Q: The target is an antibiotic biosynthesis monooxygenase from Alteromonadaceae: MVTEMARLVVSPENKIRFEKAVSLAVEHFKQAEGCHSFALDAVIENEGEYVLLVRWDSVEAHMETFRQSEGFAAWRSLVSEFFIAPPAVVHTRTVIDGF

The starting binder is a nanobody: DVQLVESGGGLVQAGGSLRLSCAASGFTFSDSHMYWGRQAPGKGREWVSGISEDGDITAYASSVKGRFTISRDNAKNTLYLQMNNLKPEDTALYYCARIHITRIGDGRLGSTHWGQGTQVTVSS

A: The structures and outcomes here are all computed rather than measured, and real binding may differ.

Q: With each chain numbered sequentially, the first candidate changes the binder's CDR3 loop: Ile99 to Phe, Ile101 to His and Leu109 to Ile. Ile99 grazes target Glu27, Ile101 rests against target Val26, and Leu109 has no steady partner. Say whether this raises binding.

A: It doesn't; predicted binding falls sharply, so the starting design remains the reference. The binder cannot be placed reliably. Rings at 99 and 101 may fit poorly against the target helix, though no single replacement can be blamed.

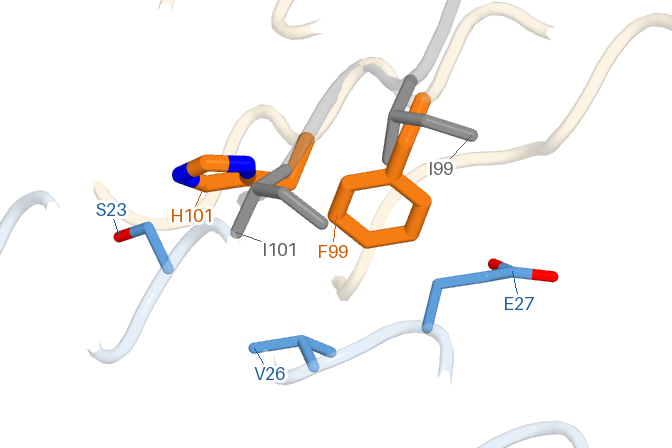
Ile99 to Phe and Ile101 to His, with old side chains gray, new ones orange, and target Ser23, Val26 and Glu27 blue. Each close-up shows one of several predicted models, with close polar atoms joined by dashes; the text counts only contacts that most of the models share.

Q: Gly110 in the binder's CDR3 brushes target Lys30. Should Gly110 to Asp bind worse than the reference?

A: Yes, it is predicted to bind worse, with no dependable binding position. The nearby lysine apparently does not compensate for putting a charged, water-loving group here.

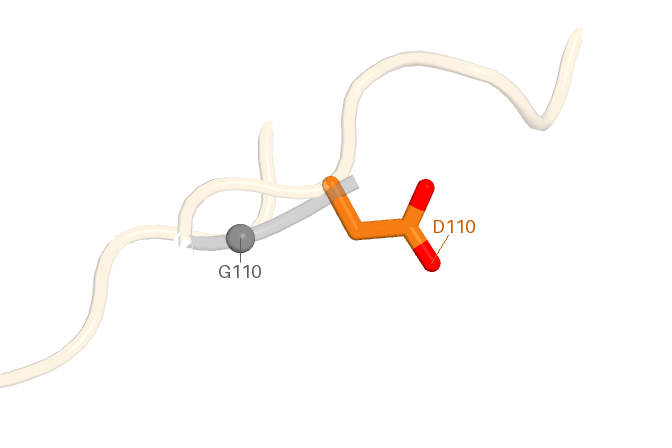
Gly110 to Asp, with no target residue close enough to draw.

Q: In CDR2, binder Asp56 forms salt bridges with target Arg17 and Lys20, Ile57 lies against those two plus Ala21 and Leu24, and Ala59 meets target Leu78. What are Asp56 to Tyr, Ile57 to Thr and Ala59 to Ile likely to do to binding?

A: Likely diminish it greatly. The modelled complex is uncertain, but losing a negative charge, trimming a hydrophobic contact and crowding target Leu78 could each contribute.

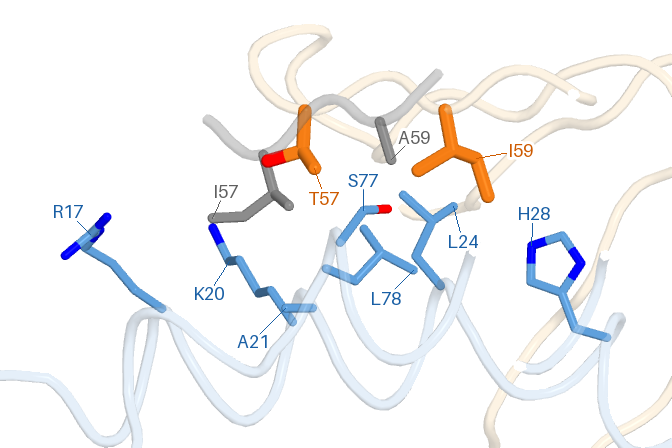
Ile57 to Thr and Ala59 to Ile, near target Arg17, Lys20, Ala21, Leu24 and Leu78.

Q: Binder Asp54 in CDR2 pairs its charge with target Lys20, while Ile104 in CDR3 makes no lasting contact. Do Asp54 to Glu and Ile104 to Lys compromise recognition?

A: Yes, recognition is expected to suffer, and no clear arrangement emerges. Glutamate keeps the charge, so its extra length may matter, or the new lysine may be responsible.

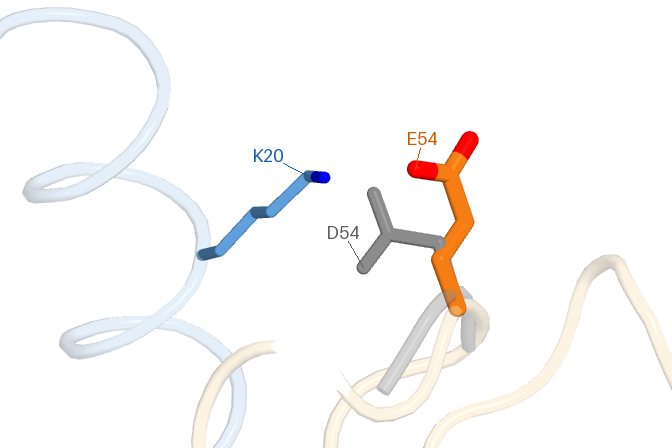
Asp54 to Glu beside target Lys20.

Q: How would Asp54 to Gln with Thr112 to Tyr change the interaction? Binder Asp54 has that bridge to target Lys20, and Thr112 in CDR3 hydrogen-bonds to target Glu27.

A: It would weaken it greatly in the prediction, leaving the new contacts unresolved. Glutamine cannot form a salt bridge, and tyrosine may be too long to reproduce threonine's bond.

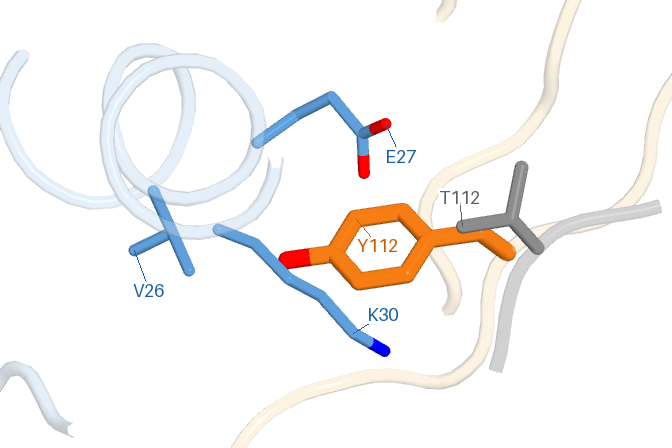
Thr112 to Tyr, with target Val26, Glu27 and Lys30.

Q: In the binder's CDR2, Ile51 skims target Leu24, Ser52 skims target Lys20 and Leu24, and Ala59 sits against target Leu78. Say whether Ile51 to Ser, Ser52 to Leu and Ala59 to Leu raise binding.

A: They don't; computed binding is far lower, with no trustworthy placement. The leucines may be too bulky, or losing Ile51 may loosen the loop's support.

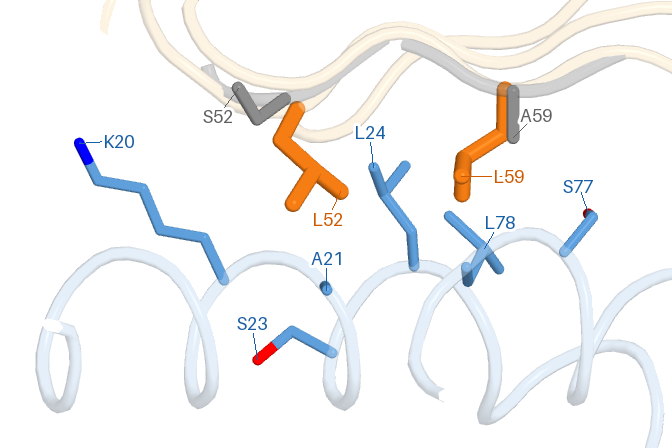
Ala59 to Leu and Ser52 to Leu, overlaid on the earlier design's pose, near target Lys20, Leu24 and Leu78.

Q: Should Ser52 to Thr alone, at that light contact with target Lys20 and Leu24, bind worse than the reference?

A: No, it is predicted to bind better, and it becomes the reference. Thr52 fits against both residues, suggesting that its extra methyl group fills a small gap. Binder His33 gains a hydrogen bond to target Ser23 and Ile99 settles against target Glu27, although Ile57 loses its packing with target Leu24.

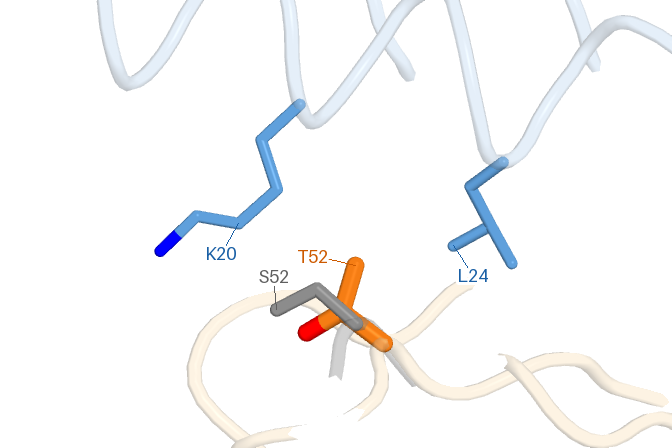
Ser52 to Thr beside target Lys20 and Leu24.

Q: What are Thr52 to Pro and Arg103 to Lys likely to do? Binder Thr52 leans on target Lys20 and Leu24, and Arg103 in CDR3 has no regular contact.

A: Likely diminish binding severely; the prediction settles on no convincing complex. Proline restricts the backbone and may distort CDR2, but its effect is not separated from the lysine's.

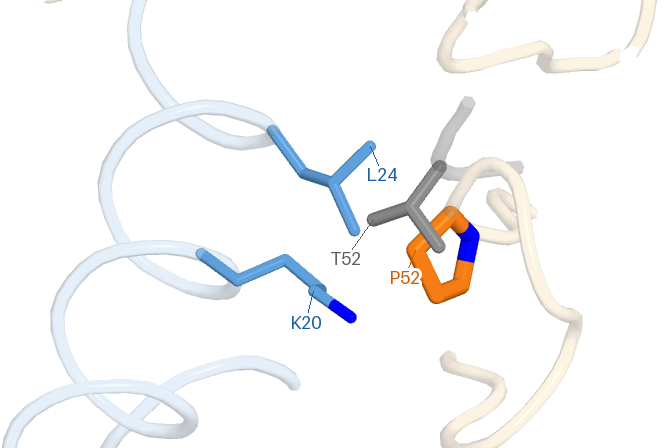
Thr52 to Pro beside target Lys20 and Leu24.

Q: Binder Tyr35 in CDR1 hydrogen-bonds to the backbone of target Leu24 and lies against Leu24 and Glu27. Binder Thr112 bonds to that same glutamate. Do Tyr35 to Ile and Thr112 to Tyr compromise recognition?

A: Yes, predicted recognition is badly compromised, and the binder's position is unclear. Isoleucine lacks both the ring and the side-chain hydrogen bond donor, which may matter, though Tyr112 also appeared in an earlier poor candidate.

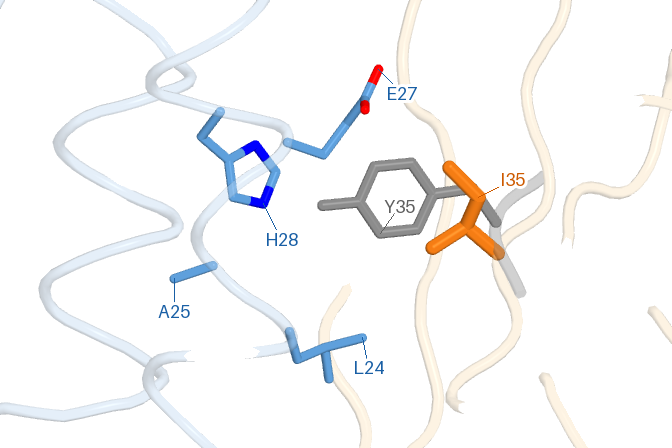
Tyr35 to Ile, with target Leu24, Ala25, Glu27 and His28.

Q: How would Tyr35 to Trp, Glu53 to Asp and Thr58 to Glu change the interaction? Binder Tyr35 has those contacts with target Leu24 and Glu27, while in CDR2 Glu53 just reaches target Lys20 and Thr58 just reaches target Leu78.

A: They are expected to strengthen it, and all three enter the reference. Trp35 keeps the backbone bond and lies against target Glu27 and His28, Asp53 forms a salt bridge with target Lys20, and Glu58 has no steady partner. Binder His33 takes over from Ile57 in packing against that lysine and loses its bond to target Ser23. The new bridge or the broader ring could explain the gain.

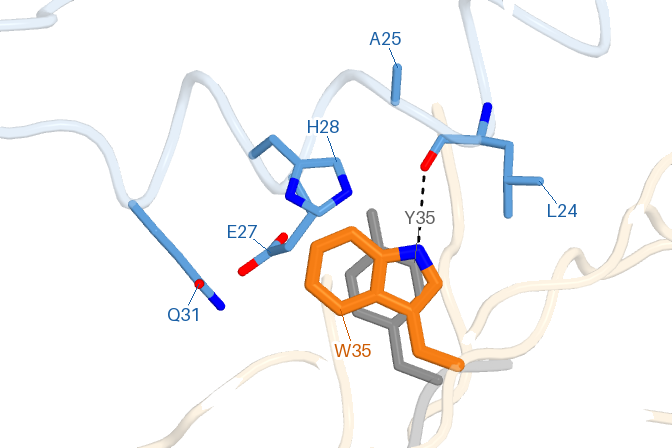
Tyr35 to Trp, with target Leu24, Glu27, His28 and Gln31.

Q: Binder Met34 in CDR1 grazes target Leu24, and Ala59 rests on target Leu78. Say whether Met34 to Ile with Ala59 to Val raises binding.

A: It doesn't; modelled binding drops steeply. Ile34 has no stable contact, and Val59 still meets target Leu78. Binder Ser62 gains a backbone hydrogen bond with target Glu70, but Trp35 loses its bond to target Leu24, and Thr112 its bond and packing with target Glu27. Either branched side chain might nudge the binding face out of alignment.

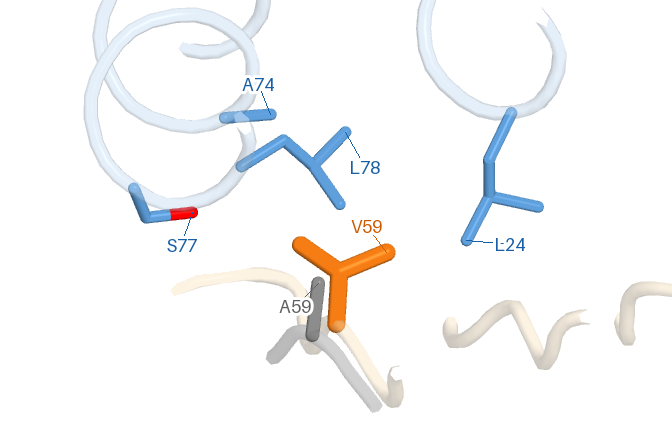
Ala59 to Val, with target Leu24, Ala74, Ser77 and Leu78.

Q: Binder Trp35 contacts target Leu24, Glu27 and His28, and Gly110 brushes target Lys30. Should Trp35 to Tyr with Gly110 to Leu bind worse than the reference?

A: No, it is predicted to bind better, and it takes over as the reference. Tyr35 lies against target Glu27 and hydrogen-bonds to it, while Leu110 covers target Ser23 and Val26. Binder Arg108 gains a salt bridge with target Glu19, and Ile99 moves from target Glu27 to Leu24. Binder His33 and Trp47 lose packing with target Ser23 and Ala74, respectively. Leucine's added hydrophobic surface plausibly helps, though the two replacements come together.

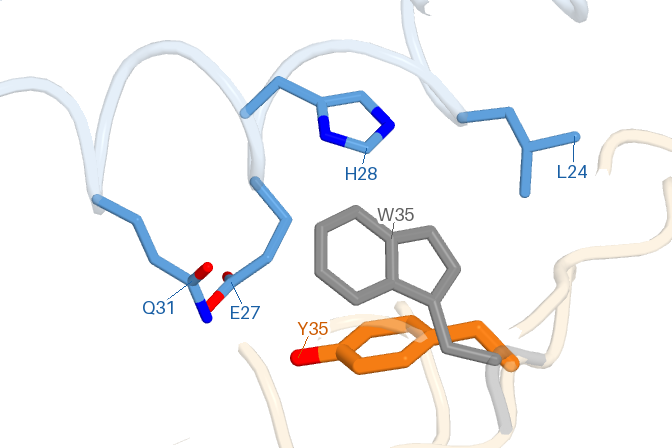
Trp35 to Tyr, with target Leu24, Glu27, His28 and Gln31.

Q: In the binder's CDR3, Thr102 has no steady contact, Leu110 covers target Ser23 and Val26, and Thr112 now only skims target Glu27. What are Thr102 to Pro, Leu110 to Phe and Thr112 to Val likely to do?

A: Likely diminish binding, by the prediction. Pro102 stays clear, Phe110 meets target Val26, Glu27 and Lys30, and Val112 meets target Glu27. Binder Tyr35 switches its bond to the backbone of target Leu24, Ile99 loses its packing there, and Arg108 loses its bridge. The new packing may not repay this rearrangement.

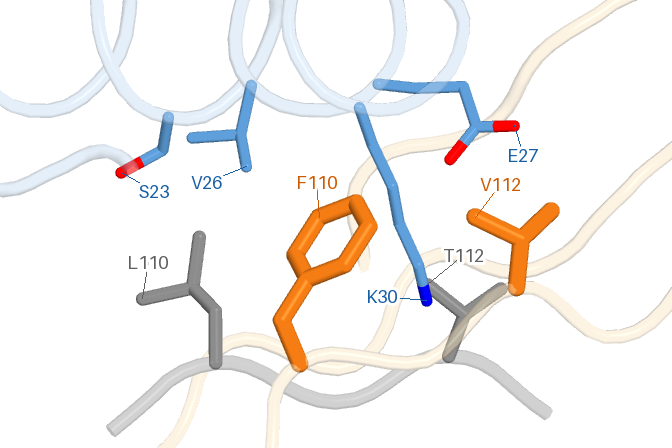
Leu110 to Phe and Thr112 to Val, with target Ser23, Val26, Glu27 and Lys30.

Q: In CDR2, binder Gly50 grazes target Leu24, Asp54 bridges to target Lys20, and Ile57 rests on target Ala21. Do Gly50 to Lys, Asp54 to Trp and Ile57 to Glu compromise recognition?

A: Yes, computed recognition is severely compromised, with no reliable binding geometry. Removing a salt bridge while putting charges beside nonpolar target residues is probably costly.

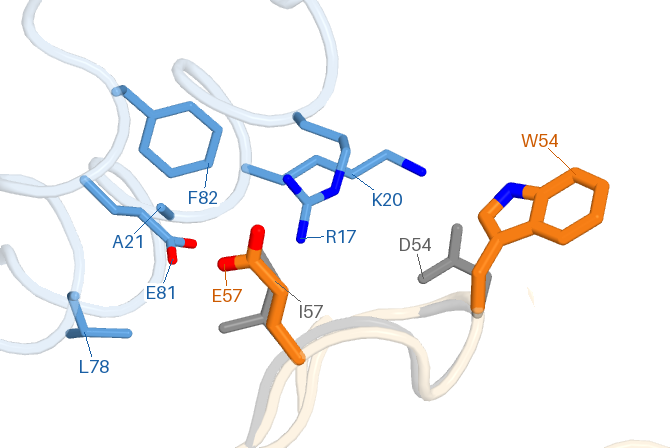
Ile57 to Glu and Asp54 to Trp, overlaid on the earlier design's pose, near target Arg17, Lys20, Ala21 and Phe82.

Q: How would Ile57 to Leu and Leu110 to Pro change the interaction? Binder Ile57 touches target Ala21, and Leu110 touches target Ser23 and Val26.

A: They are predicted to weaken it greatly. Leu57 still meets target Ala21, but Pro110 keeps only target Val26, and the binder shifts. Its Ile101 reaches target Ser23, while Arg108 loses the bridge to target Glu19. Proline may reshape CDR3, though Leu57 could also contribute.

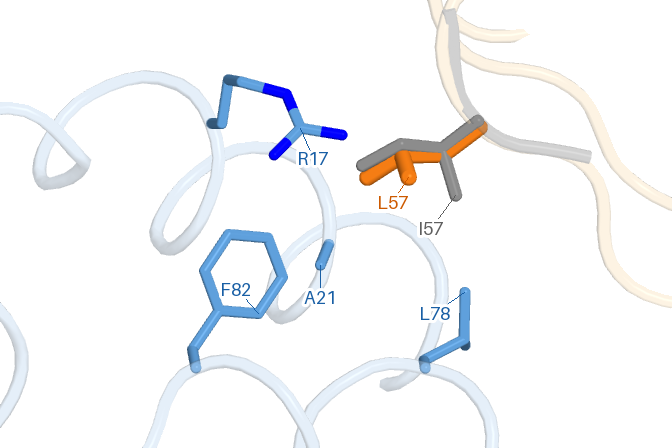
Ile57 to Leu, with target Arg17, Ala21, Leu78 and Phe82.

Q: Binder Thr52 leans on target Lys20, Leu110 covers target Ser23 and Val26, and Thr112 skims target Glu27. Say whether Thr52 to Trp, Leu110 to Thr and Thr112 to Lys raise binding.

A: They don't; expected binding is far lower, and the binder sits differently. Trp52 lies against target Ala21, Leu78 and Phe82 and hydrogen-bonds to the backbone of target Ser77 and Leu78. Thr110 grazes target Gln31, and Lys112 meets target Glu70. Tryptophan may be too large for the original fit, so its new contacts need not mean progress.

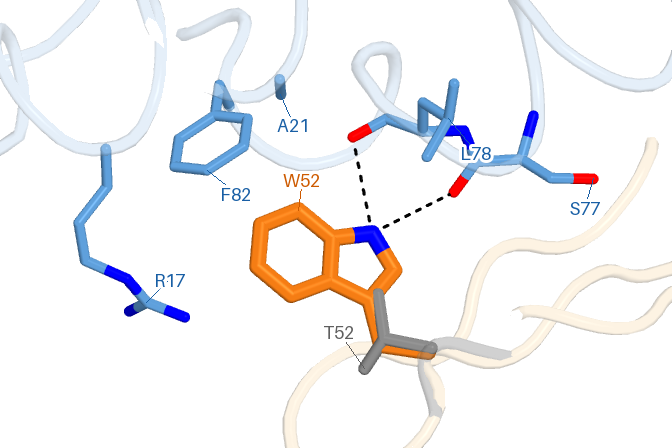
Thr52 to Trp, with the old binder overlaid on the new pose, near target Ala21, Ser77, Leu78 and Phe82.

Q: With binder Ile57 on target Ala21 and Leu110 on target Ser23 and Val26, should Ile57 to Val plus Leu110 to His bind worse than the reference?

A: Yes, far worse in the prediction. Val57 only brushes target Ala21 and its surroundings, while His110 meets target Val26 and makes a backbone hydrogen bond with target Lys30. Binder His33, Trp47 and Asp56 gain packing, but reduced hydrophobic contact at the replaced positions may outweigh that.

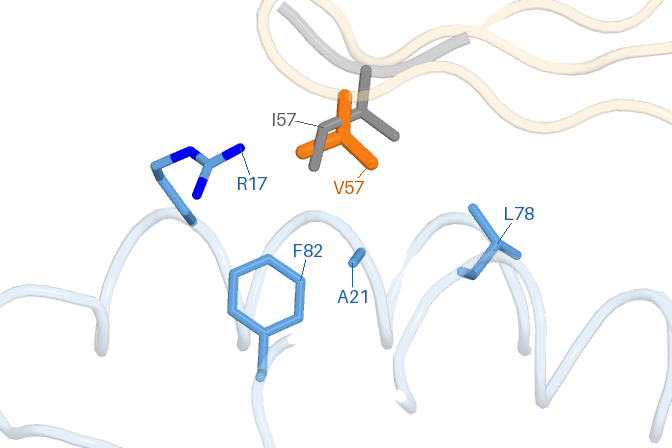
Ile57 to Val, with target Arg17, Ala21, Leu78 and Phe82.

Q: What is Leu110 to Phe alone likely to do, given that leucine's contacts with target Ser23 and Val26?

A: Likely diminish binding, as modelled. Phe110 touches the same two residues, and binder Ile57 gains packing with target Arg17, so the contacts don't explain the loss. Leucine's shape may simply fit better.

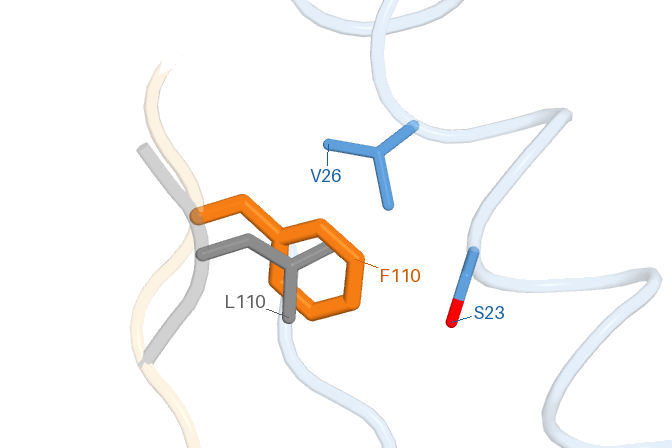
Leu110 to Phe beside target Ser23 and Val26.

Q: Which design comes out best overall?

A: The one carrying Ser52 to Thr, Glu53 to Asp, Thr58 to Glu and Gly110 to Leu, with position 35 back at tyrosine. It is predicted to bind far better than the start, with a confidently modelled interface.

Its sequence is: DVQLVESGGGLVQAGGSLRLSCAASGFTFSDSHMYWGRQAPGKGREWVSGITDDGDIEAYASSVKGRFTISRDNAKNTLYLQMNNLKPEDTALYYCARIHITRIGDGRLLSTHWGQGTQVTVSS

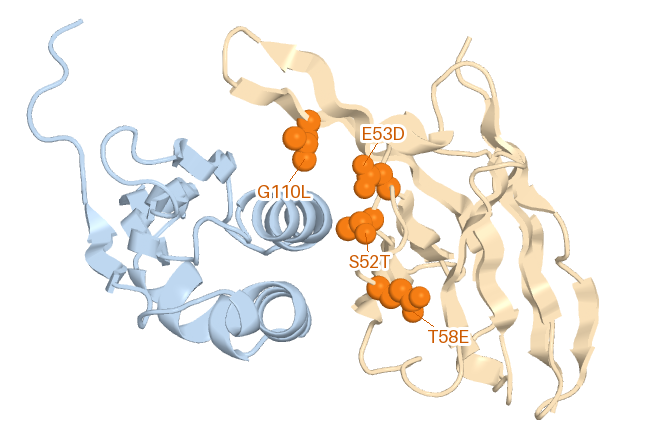
The whole final complex, with the target pale blue, the binder pale orange and side chains that differ from the start as orange spheres.

Q: What does this target want from a binder?

A: The predictions favor close packing against its helices, flanked by matching charges. Binder Asp53 and Asp54 pair with target Lys20, Asp56 with target Arg17, and Arg108 with target Glu19. Around target Glu27 they favor aromatic side chains: tyrosine or tryptophan at binder position 35, both able to donate a hydrogen bond, alongside framework Trp47 and Trp114.

Single replacements support threonine over serine at binder position 52, against target Lys20, and leucine over phenylalanine at 110, against target Ser23 and Val26. They also argue against aspartate at 110. The best design keeps binder Ile57 on target Ala21, Ile99 on target Leu24 and the small Ala59 on target Leu78.

Less certainly, because these replacements come in groups, the predictions favor avoiding bulk at binder positions 52 and 59, proline at 52 or 110, polar side chains at 110, tyrosine at 112, and any departure from Asp54 or Ile57.